The site on this bacterial cupin domain protein posed a problem of mixed chemistry. Its strands and adjoining loops set acidic and basic side chains close together among small hydrophobic ones, so an antibody had to cover nonpolar surface while accommodating charges of both signs. All structures and outcomes described here came from a structural model and remain plausible predictions, untested by experiment.

Target sequence: MKFNAIHVDTHGETHFGDEEFHERELAMGPPPNPVGRLSDFGAVTSMSVISFPAGTEAPAHNAPQPYICIILSGVGEVATSDGHSRRFQAGELLFCNDLTGKGHVTRAITDLTLAFVNRLCR

Starting antibody Fv, numbered sequentially along each chain: VH: QVQLVQSGAEVKKPGASVKVSCKAFGYTFTIADIHWVRQAPGQGLEWVGWIAFYSGVTRYAQKFQGRVTMTRDTSISTAYMELSRLRSDDTAVYYCAREKFLYFRRFDSWGQGTMVTVSS VL: DIQMTQSPSSVSASVGDRVTIACQASQYINILLNWYQQRPGKAPQLLIYAADKLESGVPSRFSGSGSGTDFTLTINSLQPEDFATYYCQQWKSNPWTFGGGTKLEIK

Structure prediction before any mutation:
């Protein structure tokens, strides 16, 4: 299963791309309990929720460590240094992996509530 | 093709108000913001303010705060700038300009301009 | 507010000449500088963004350089359509300020 991500290339440019995870079946218990499809993101170190009023902007910044941004409510917009931008709405995830390079810019298009999930890297 | 079409020239007396329109064509109006920039005769460019198209959030240059109101009507892809308590030094061409949210922001499309003349 | 100072205020040149136009910011703006061309009676048009990046469709005879506070627009081999007024504009902070303009006239 593929999820939206930000990557950085060898020239320091940031790009939208994909983060891919193997899906497997997970039974929620013995029959007749349901069977789901699991994408396991691995261990996390922390999670926080933050809200921003519409029009809030963050200047160019990197991911300080790999993290996942989850849109809980509202609409956000992200632009990468390669000249592309994307809008993200509630229910969407963005994997931020641009640890170096030019980073990305962000804006709250509406009142925006996000979850930030810091991934444990080895 | 992106195009911004503005309302026609206006002549006003001091103390009146003017409302200039800017209709967008050739793109989804919700994806970009509209800025207003004016130019007095023989003078340079001056930023007046902007409206975040999607949310309706506005920011104005300090010198216009309290006299300018920017709005938009998403159903007809049109932005408006209203300037009140007009003075003779408000005589200028008023431009709308499109700005997409990008890493390197800039005004990539401009309306043709609307001449506003304030005279007694 | 960040003030943008352009020099010269006007320049006379002939077709085929090379012209340079300077723009100076009152404080550090990194590369957050755009250049616009305005022909007489027309709206401005974007030429260069991020100090040195050509907008799509702009001829390669236009180039920009600089960072920090000092910036330059260069026009190589002037063409008749290049006689216009040129404005720099900073994108570092609100309000988005413009230089006073440089009028390029035919000699």
């Amino acid at each position: 299963m593929k999820f939206n991500a930000i990557h950085v290339d060898t020239h320091g440019e940031t790009h939208f791309g994909d983060e891919e995870f193997h899906e497997r079946e997970l039974a929620m218990g013995p029959p007749p309990n349901p069977v789901g499809r699991l994408s396991d993101f691995g261990a996390v170190t922390s999670m926080s929720v933050i809200s921003f009023p519409a029009g809030t902007e963050a200047p160019a910044h990197n991911a300080p460590q790999p993290y996942i941004c989850i849109i809980l409510s509202g609409v956000g917009e992200v632009a990468t240094s390669d000249g592309h931008s994307r809008r993200f709405q509630a229910g969407e995830l963005l994997f931020c992996n641009d640890l170096t390079g030019k980073g990305h810019v962000t804006r709250a298009i509406t009142d925006l509530t996000l979850a930030f999930v810091n991934r444990l890297c080895r | 093709q992106v195009q911004l079409v503005q309302s026609g020239a206006e002549v006003k007396k001091p103390g009146a108000s003017v409302k200039v329109s800017c209709k967008a064509f050739g793109y989804t109006f919700t994806i970009a913001d509209i800025h207003w920039v004016r130019q007095a005769p023989g003078q340079g460019l001056e930023w007046v303010g902007w409206i975040a198209f999607y949310s309706g959030v506005t920011r104005y240059a300090q010198k216009f705060q309290g006299r300018v109101t920017m709005t938009r009507d998403t159903s007809i892809s049109t932005a408006y700038m209203e300037l009140s308590r007009l003075r003779s030094d408000d005589t200028a061409v008023y431009y709308c300009a499109r700005e997409k949210f990008l890493y390197f922001r800039r005004f990539d499309s401009w309306g043709q301009g609307t001449m506003v003349t304030v005279s007694s | 507010d960040i003030q943008m100072t352009q020099s010269p205020s006007s320049v006379s040149a002939s077709v085929g000449d090379r012209v340079t136009i300077a723009c100076q910011a009152s404080q550090y703006i990194n590369i957050l500088l755009n250049w616009y061309q305005q022909r007489p009676g027309k709206a401005p048009q974007l030429l260069i963004y991020a100090a040195d990046k050509l907008e799509s469709g702009v001829p390669s005879r236009f180039s920009g350089s600089g960072s920090g506070t000092d910036f330059t627009l260069t026009i190589n081999s002037l063409q008749p359509e290049d006689f216009a007024t040129y404005y720099c504009q900073q994108w570092k902070s609100n309000p988005w300020t413009f230089g006073g303009g440089t009028k390029l006239e035919i000699k």

The starting interface was built from the heavy chain. In CDR-H1, Asp33 formed a salt bridge with target Arg107, and the Thr30 backbone hydrogen-bonded to target Arg87. CDR-H2 lay against target Ala54, Val75, Ile109 and Thr110, while CDR-H3 spread across the strands bearing target Glu77 and Val105 and reached target Glu57. Each round was made from, and compared with, the best design so far, called the template.

Round 1 made the heavy-chain substitution A52I in CDR-H2, where the alanine had no lasting contact with the target. The variant was a far better predicted binder and became the template. Ile52 lightly brushed target Gly55, Arg107, Ala108 and Ile109, and heavy-chain Ser55 now packed against target Ile109. The larger side chain probably filled a gap and settled the loop, although such light contacts only partly explained so large a gain.

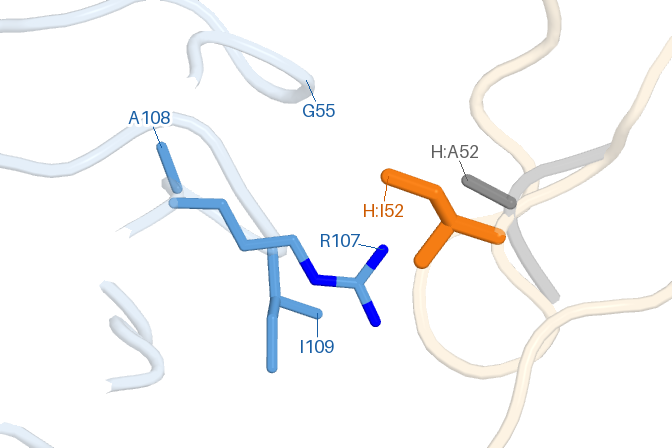
Heavy-chain A52I, with the old side chain in gray, the new one in orange, and target Gly55, Arg107, Ala108 and Ile109 in blue. Each close-up shows one of several predicted models, with close polar atoms joined by dashes; the discussion ignores those that don't recur across predictions.

Round 2 introduced heavy-chain Y103T in CDR-H3. The tyrosine had rested against target Ala60, Thr80, Ser81, Lys102, His104 and Val105 and hydrogen-bonded to the Lys102 backbone. The substitution was predicted to diminish binding greatly. The variant could not be placed reliably on the target, presumably because threonine was too short to cover that surface or reach the backbone partner.

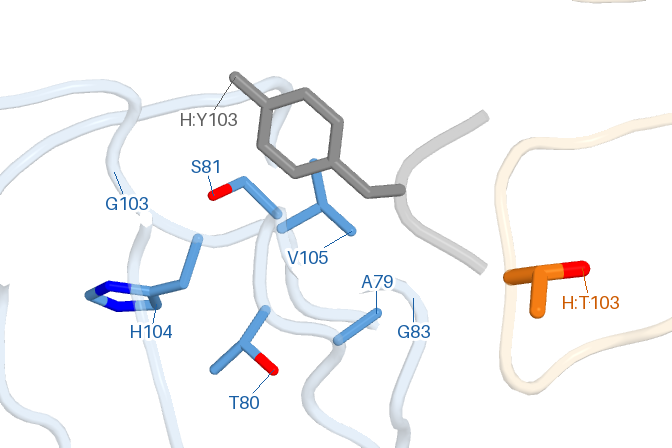
Heavy-chain Y103T laid onto the template's pose, near target Thr80, Ser81, His104 and Val105.

Round 3 combined heavy-chain Y54F/F101L. Tyr54 had covered target Val75, Ile109 and Thr110, while Phe101 had lain across target Glu77, Val78, Ala79, Val105, Thr106 and Arg107, its backbone hydrogen-bonded to target Ser85. The pair gave a much poorer predicted binder, with no dependable model of the complex. A hydroxyl and an aromatic ring were removed together, so this round alone could not apportion the loss.

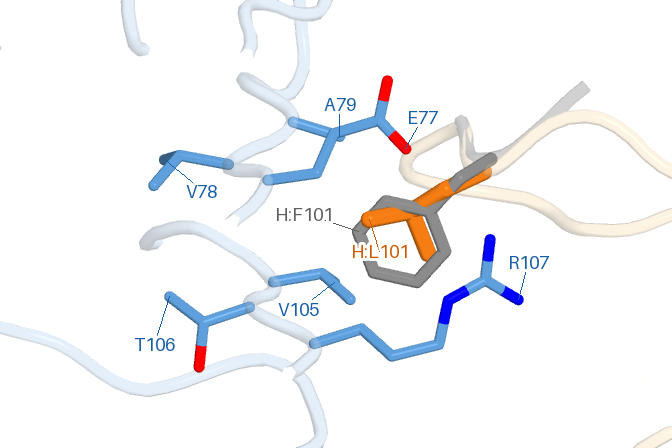
Heavy-chain F101L with target Glu77, Val78, Ala79, Val105, Thr106 and Arg107.

In round 4, heavy-chain F101I alone replaced the ring that spanned target Glu77 to Ala79 and Val105 to Arg107. This was predicted to diminish binding sharply. Isoleucine kept the backbone bond to target Ser85 and still met Glu77 and Arg107, but lost the other four partners, and heavy-chain Ser55 no longer packed against target Ile109. A short, branched side chain apparently could not cover both strands as the flat ring had.

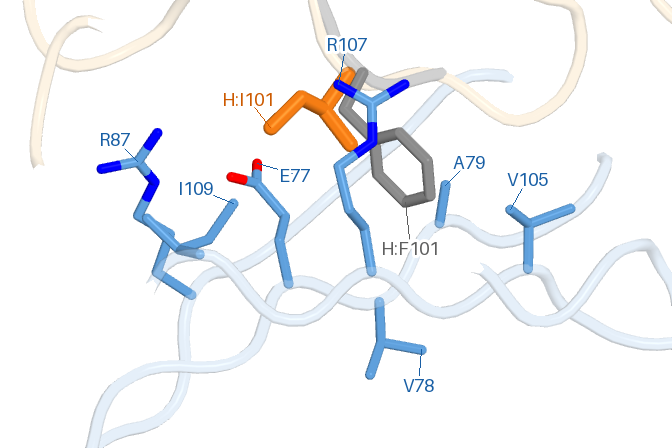
Heavy-chain F101I among target Glu77, Val78, Ala79, Arg87, Val105, Arg107 and Ile109.

Round 5 exchanged the same strand-spanning ring for leucine, as heavy-chain F101L. The result was a far poorer predicted binder than the template. Leucine kept and lost the same contacts as isoleucine, which suggested that the missing ring mattered more than where the side chain branched. This substitution could have accounted for much of the loss in round 3, leaving the effect of Y54F unknown.

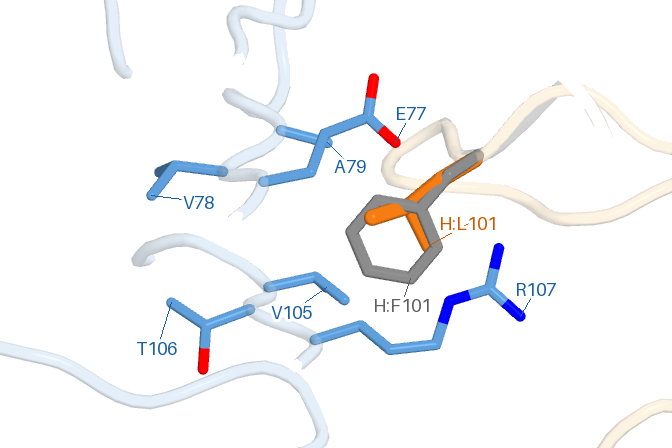
Heavy-chain F101L beside target Glu77 to Ala79 and Val105 to Arg107.

Round 6 made heavy-chain D33R, at the aspartate that paired with target Arg107. The charge reversal was predicted to diminish binding severely, and no trustworthy placement emerged. It likely replaced an attraction with repulsion between two arginines, while also adding bulk.

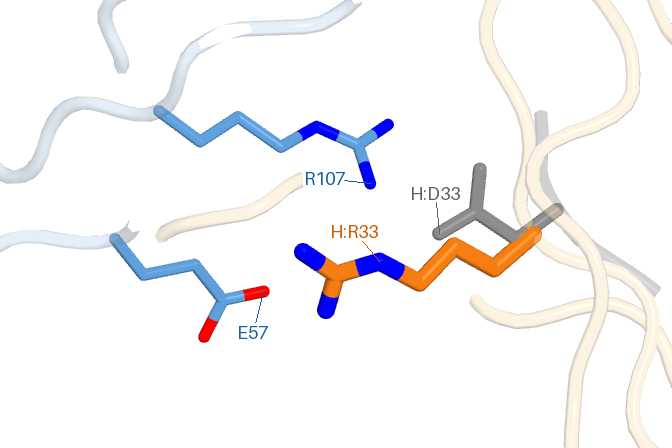
Heavy-chain D33R superimposed on the template's pose, with target Glu57 and Arg107.

Round 7 brought heavy-chain V57G/F101Y, changing the valine that leaned on target Ala54 and the ring that lay over target Ala79, Val105 and their neighbors. This variant was a much poorer predicted binder, and its position on the target was uncertain. Glycine may have loosened CDR-H2, or the added hydroxyl may have lacked room against the strands, but neither substitution was tested alone.

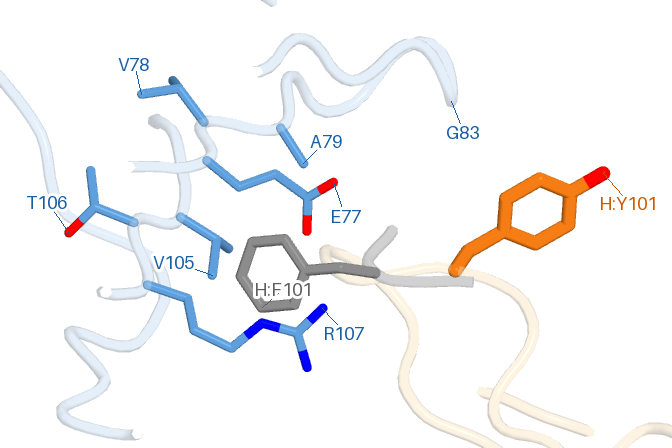
Heavy-chain F101Y with target Glu77, Ala79, Gly83, Val105 and Arg107.

Round 8 tested heavy-chain R105K in CDR-H3, where the arginine formed a salt bridge with target Glu57 while sitting near the like charge of target Arg107. Lysine made a poorer predicted binder. The salt bridge survived, but packing was lost between heavy-chain Ser55 and target Ile109 and between heavy-chain Tyr103 and target His104. Charge alone thus seemed insufficient, and arginine's longer reach and flat guanidinium group may have held the interface in better register.

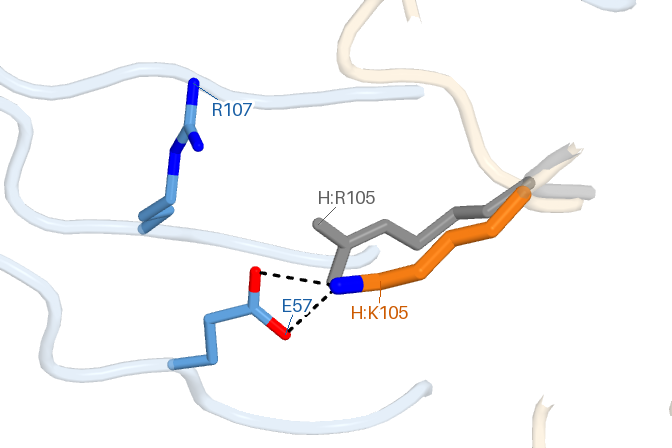
Heavy-chain R105K with target Glu57 and Arg107.

In round 9, heavy-chain R59E changed a CDR-H2 residue that only grazed target Gly55. It was predicted to diminish binding greatly. Glu59 made no persistent contact, heavy-chain Trp50 came to rest against target Arg107, and heavy-chain Tyr103 lost its packing against target His104. These shifts did not readily explain the size of the effect, though an acid in the neighborhood of target Glu57 may have been electrostatically unfavorable.

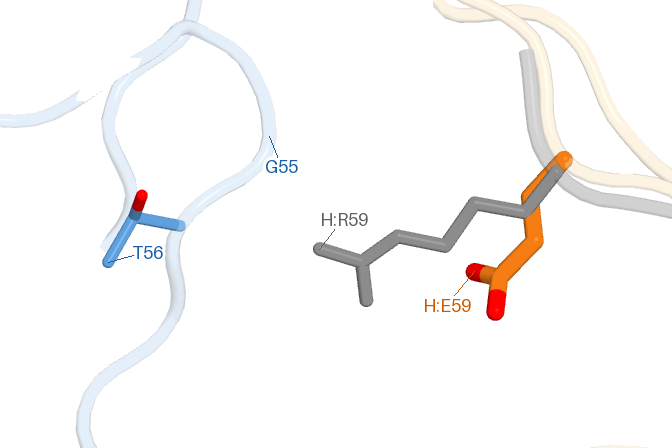
Heavy-chain R59E near target Gly55 and Thr56.

Round 10 applied light-chain N94Y to a template still carrying only heavy-chain A52I. The asparagine, in CDR-L3, had not engaged the target consistently. The substitution was predicted to boost binding and was carried forward. Tyr94 both packed against target Glu57 and hydrogen-bonded to it, and heavy-chain Ile52 now packed against target Arg107. Tyrosine probably spanned a distance that asparagine could not, giving the glutamate another polar partner without adding charge.

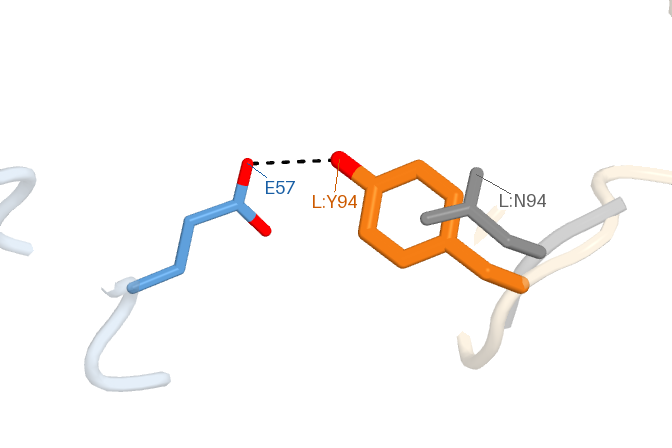
Light-chain N94Y with target Glu57.

Round 11 made heavy-chain R105L, at the arginine paired with target Glu57 and close to target Arg107. The variant was a far poorer predicted binder and had no well-defined bound arrangement. Any relief from the neighboring positive charge was apparently outweighed by losing the salt bridge and placing a hydrocarbon among charged groups.

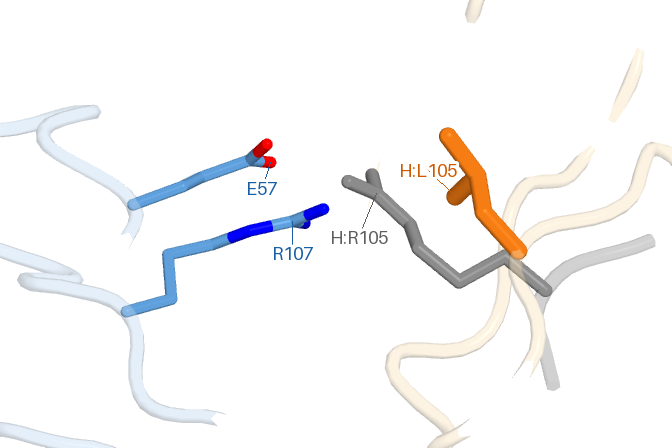
Heavy-chain R105L beside target Glu57 and Arg107.

Round 12 replaced the same partner of target Glu57 through heavy-chain R105H. This too was predicted to diminish binding greatly, and the complex could not be modelled with confidence. Histidine, short and mostly uncharged at neutral pH, probably could not sustain the salt bridge. That reading fitted the series, in which lysine alone kept the charge and cost the least.

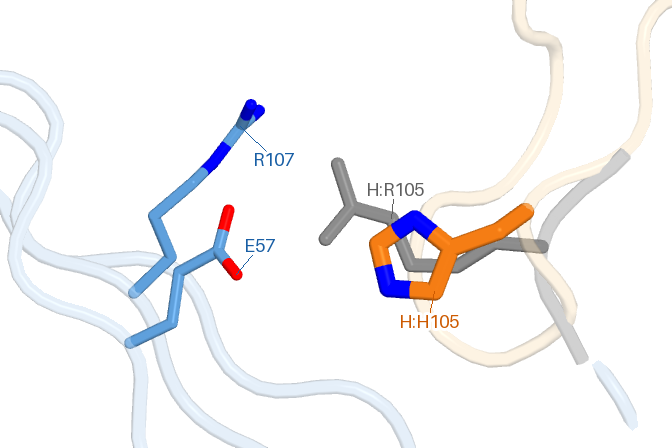
Heavy-chain R105H laid onto the template's pose, with target Glu57 and Arg107.

Round 13 introduced heavy-chain I31D in CDR-H1, where the isoleucine skimmed target Glu77 and Arg87. Predicted binding was essentially unchanged, and the template was retained. Asp31 made only glancing contact with target Arg87, without a salt bridge, and heavy-chain Ile52 lost its packing against target Arg107 and Ile109. Tolerance of so different a side chain suggested that position 31 was peripheral.

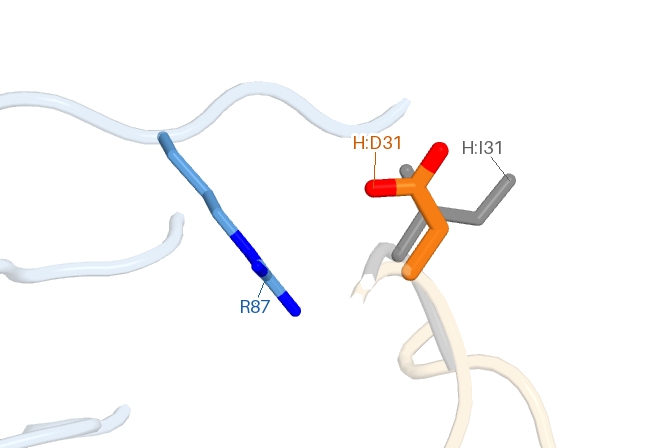
Heavy-chain I31D near target Arg87.

Round 14 joined heavy-chain F101L/R105K. In this template, Phe101 covered target Glu77, Ala79, Val105, Thr106 and Arg107, and Arg105 paired with target Glu57. The combination was a much poorer predicted binder. Leucine retained only target Glu77, Arg107 and the backbone bond to Ser85, while lysine kept the salt bridge and stayed near target Arg107. Heavy-chain Ser55 shifted its packing from target Ile109 to Thr110, and heavy-chain Ile52 and Tyr103 lost theirs against target Arg107 and His104, respectively. Each substitution had been unfavorable alone, and light-chain Tyr94 evidently did not make the pair tolerable.

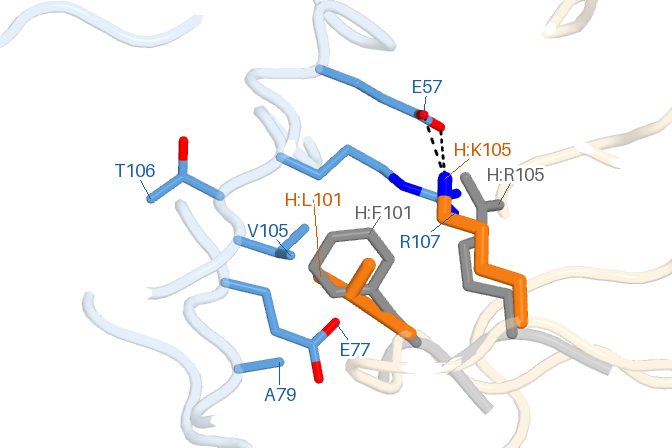
Heavy-chain F101L/R105K with target Glu57, Glu77, Ala79, Val105, Thr106 and Arg107.

Round 15 made heavy-chain F53P/F104Y, changing phenylalanines in CDR-H2 and CDR-H3 that had no sustained contact with the target. Together they were predicted to boost binding, and both were kept. Pro53 still made no lasting contact, while Tyr104 lightly touched target Ser81 and Lys102. Proline may have stiffened its loop, and the hydroxyl may have suited the polar rim, but the contacts explained little and neither substitution could be credited separately.

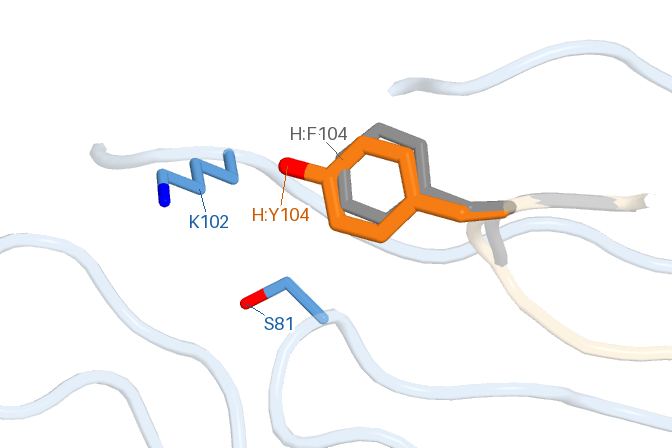
Heavy-chain F104Y with target Ser81 and Lys102.

The best design overall carried heavy-chain A52I/F53P/F104Y and light-chain N94Y. It was a far better predicted binder than the start, with a confidently modelled interface.

Final sequence: VH: QVQLVQSGAEVKKPGASVKVSCKAFGYTFTIADIHWVRQAPGQGLEWVGWIIPYSGVTRYAQKFQGRVTMTRDTSISTAYMELSRLRSDDTAVYYCAREKFLYYRRFDSWGQGTMVTVSS VL: DIQMTQSPSSVSASVGDRVTIACQASQYINILLNWYQQRPGKAPQLLIYAADKLESGVPSRFSGSGSGTDFTLTINSLQPEDFATYYCQQWKSYPWTFGGGTKLEIK

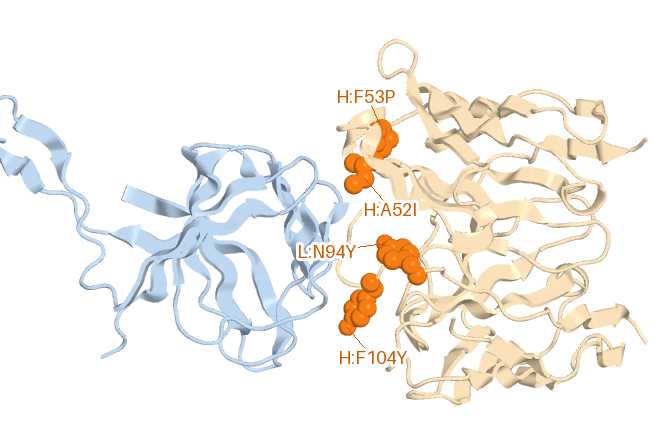
The whole final complex, with the target in pale blue, the binder in pale orange and side chains that differ from the start as orange spheres.

For this target, the predictions favored two aromatic anchors in heavy-chain CDR-H3: Phe101 lying across the strands, and Tyr103 combining broad packing with a hydrogen bond to the target Lys102 backbone. They also favored matched charges, with heavy-chain Asp33 facing target Arg107 and heavy-chain Arg105 facing target Glu57, supported by light-chain Tyr94. In heavy-chain CDR-H2, they preferred hydrophobic isoleucine to alanine at position 52, beside the contacts that Tyr54 and Ser55 made with target Ile109. Arginine was preferred to glutamate at heavy-chain position 59, where it hydrogen-bonded to the target Gly55 backbone in the final design. Heavy-chain Pro53 and Tyr104 were supported only as a pair, and position 31 accepted either residue tried. The predictions disfavored shrinking either aromatic anchor, reversing the charge at heavy-chain position 33 or 59, and replacing heavy-chain Arg105, even with lysine.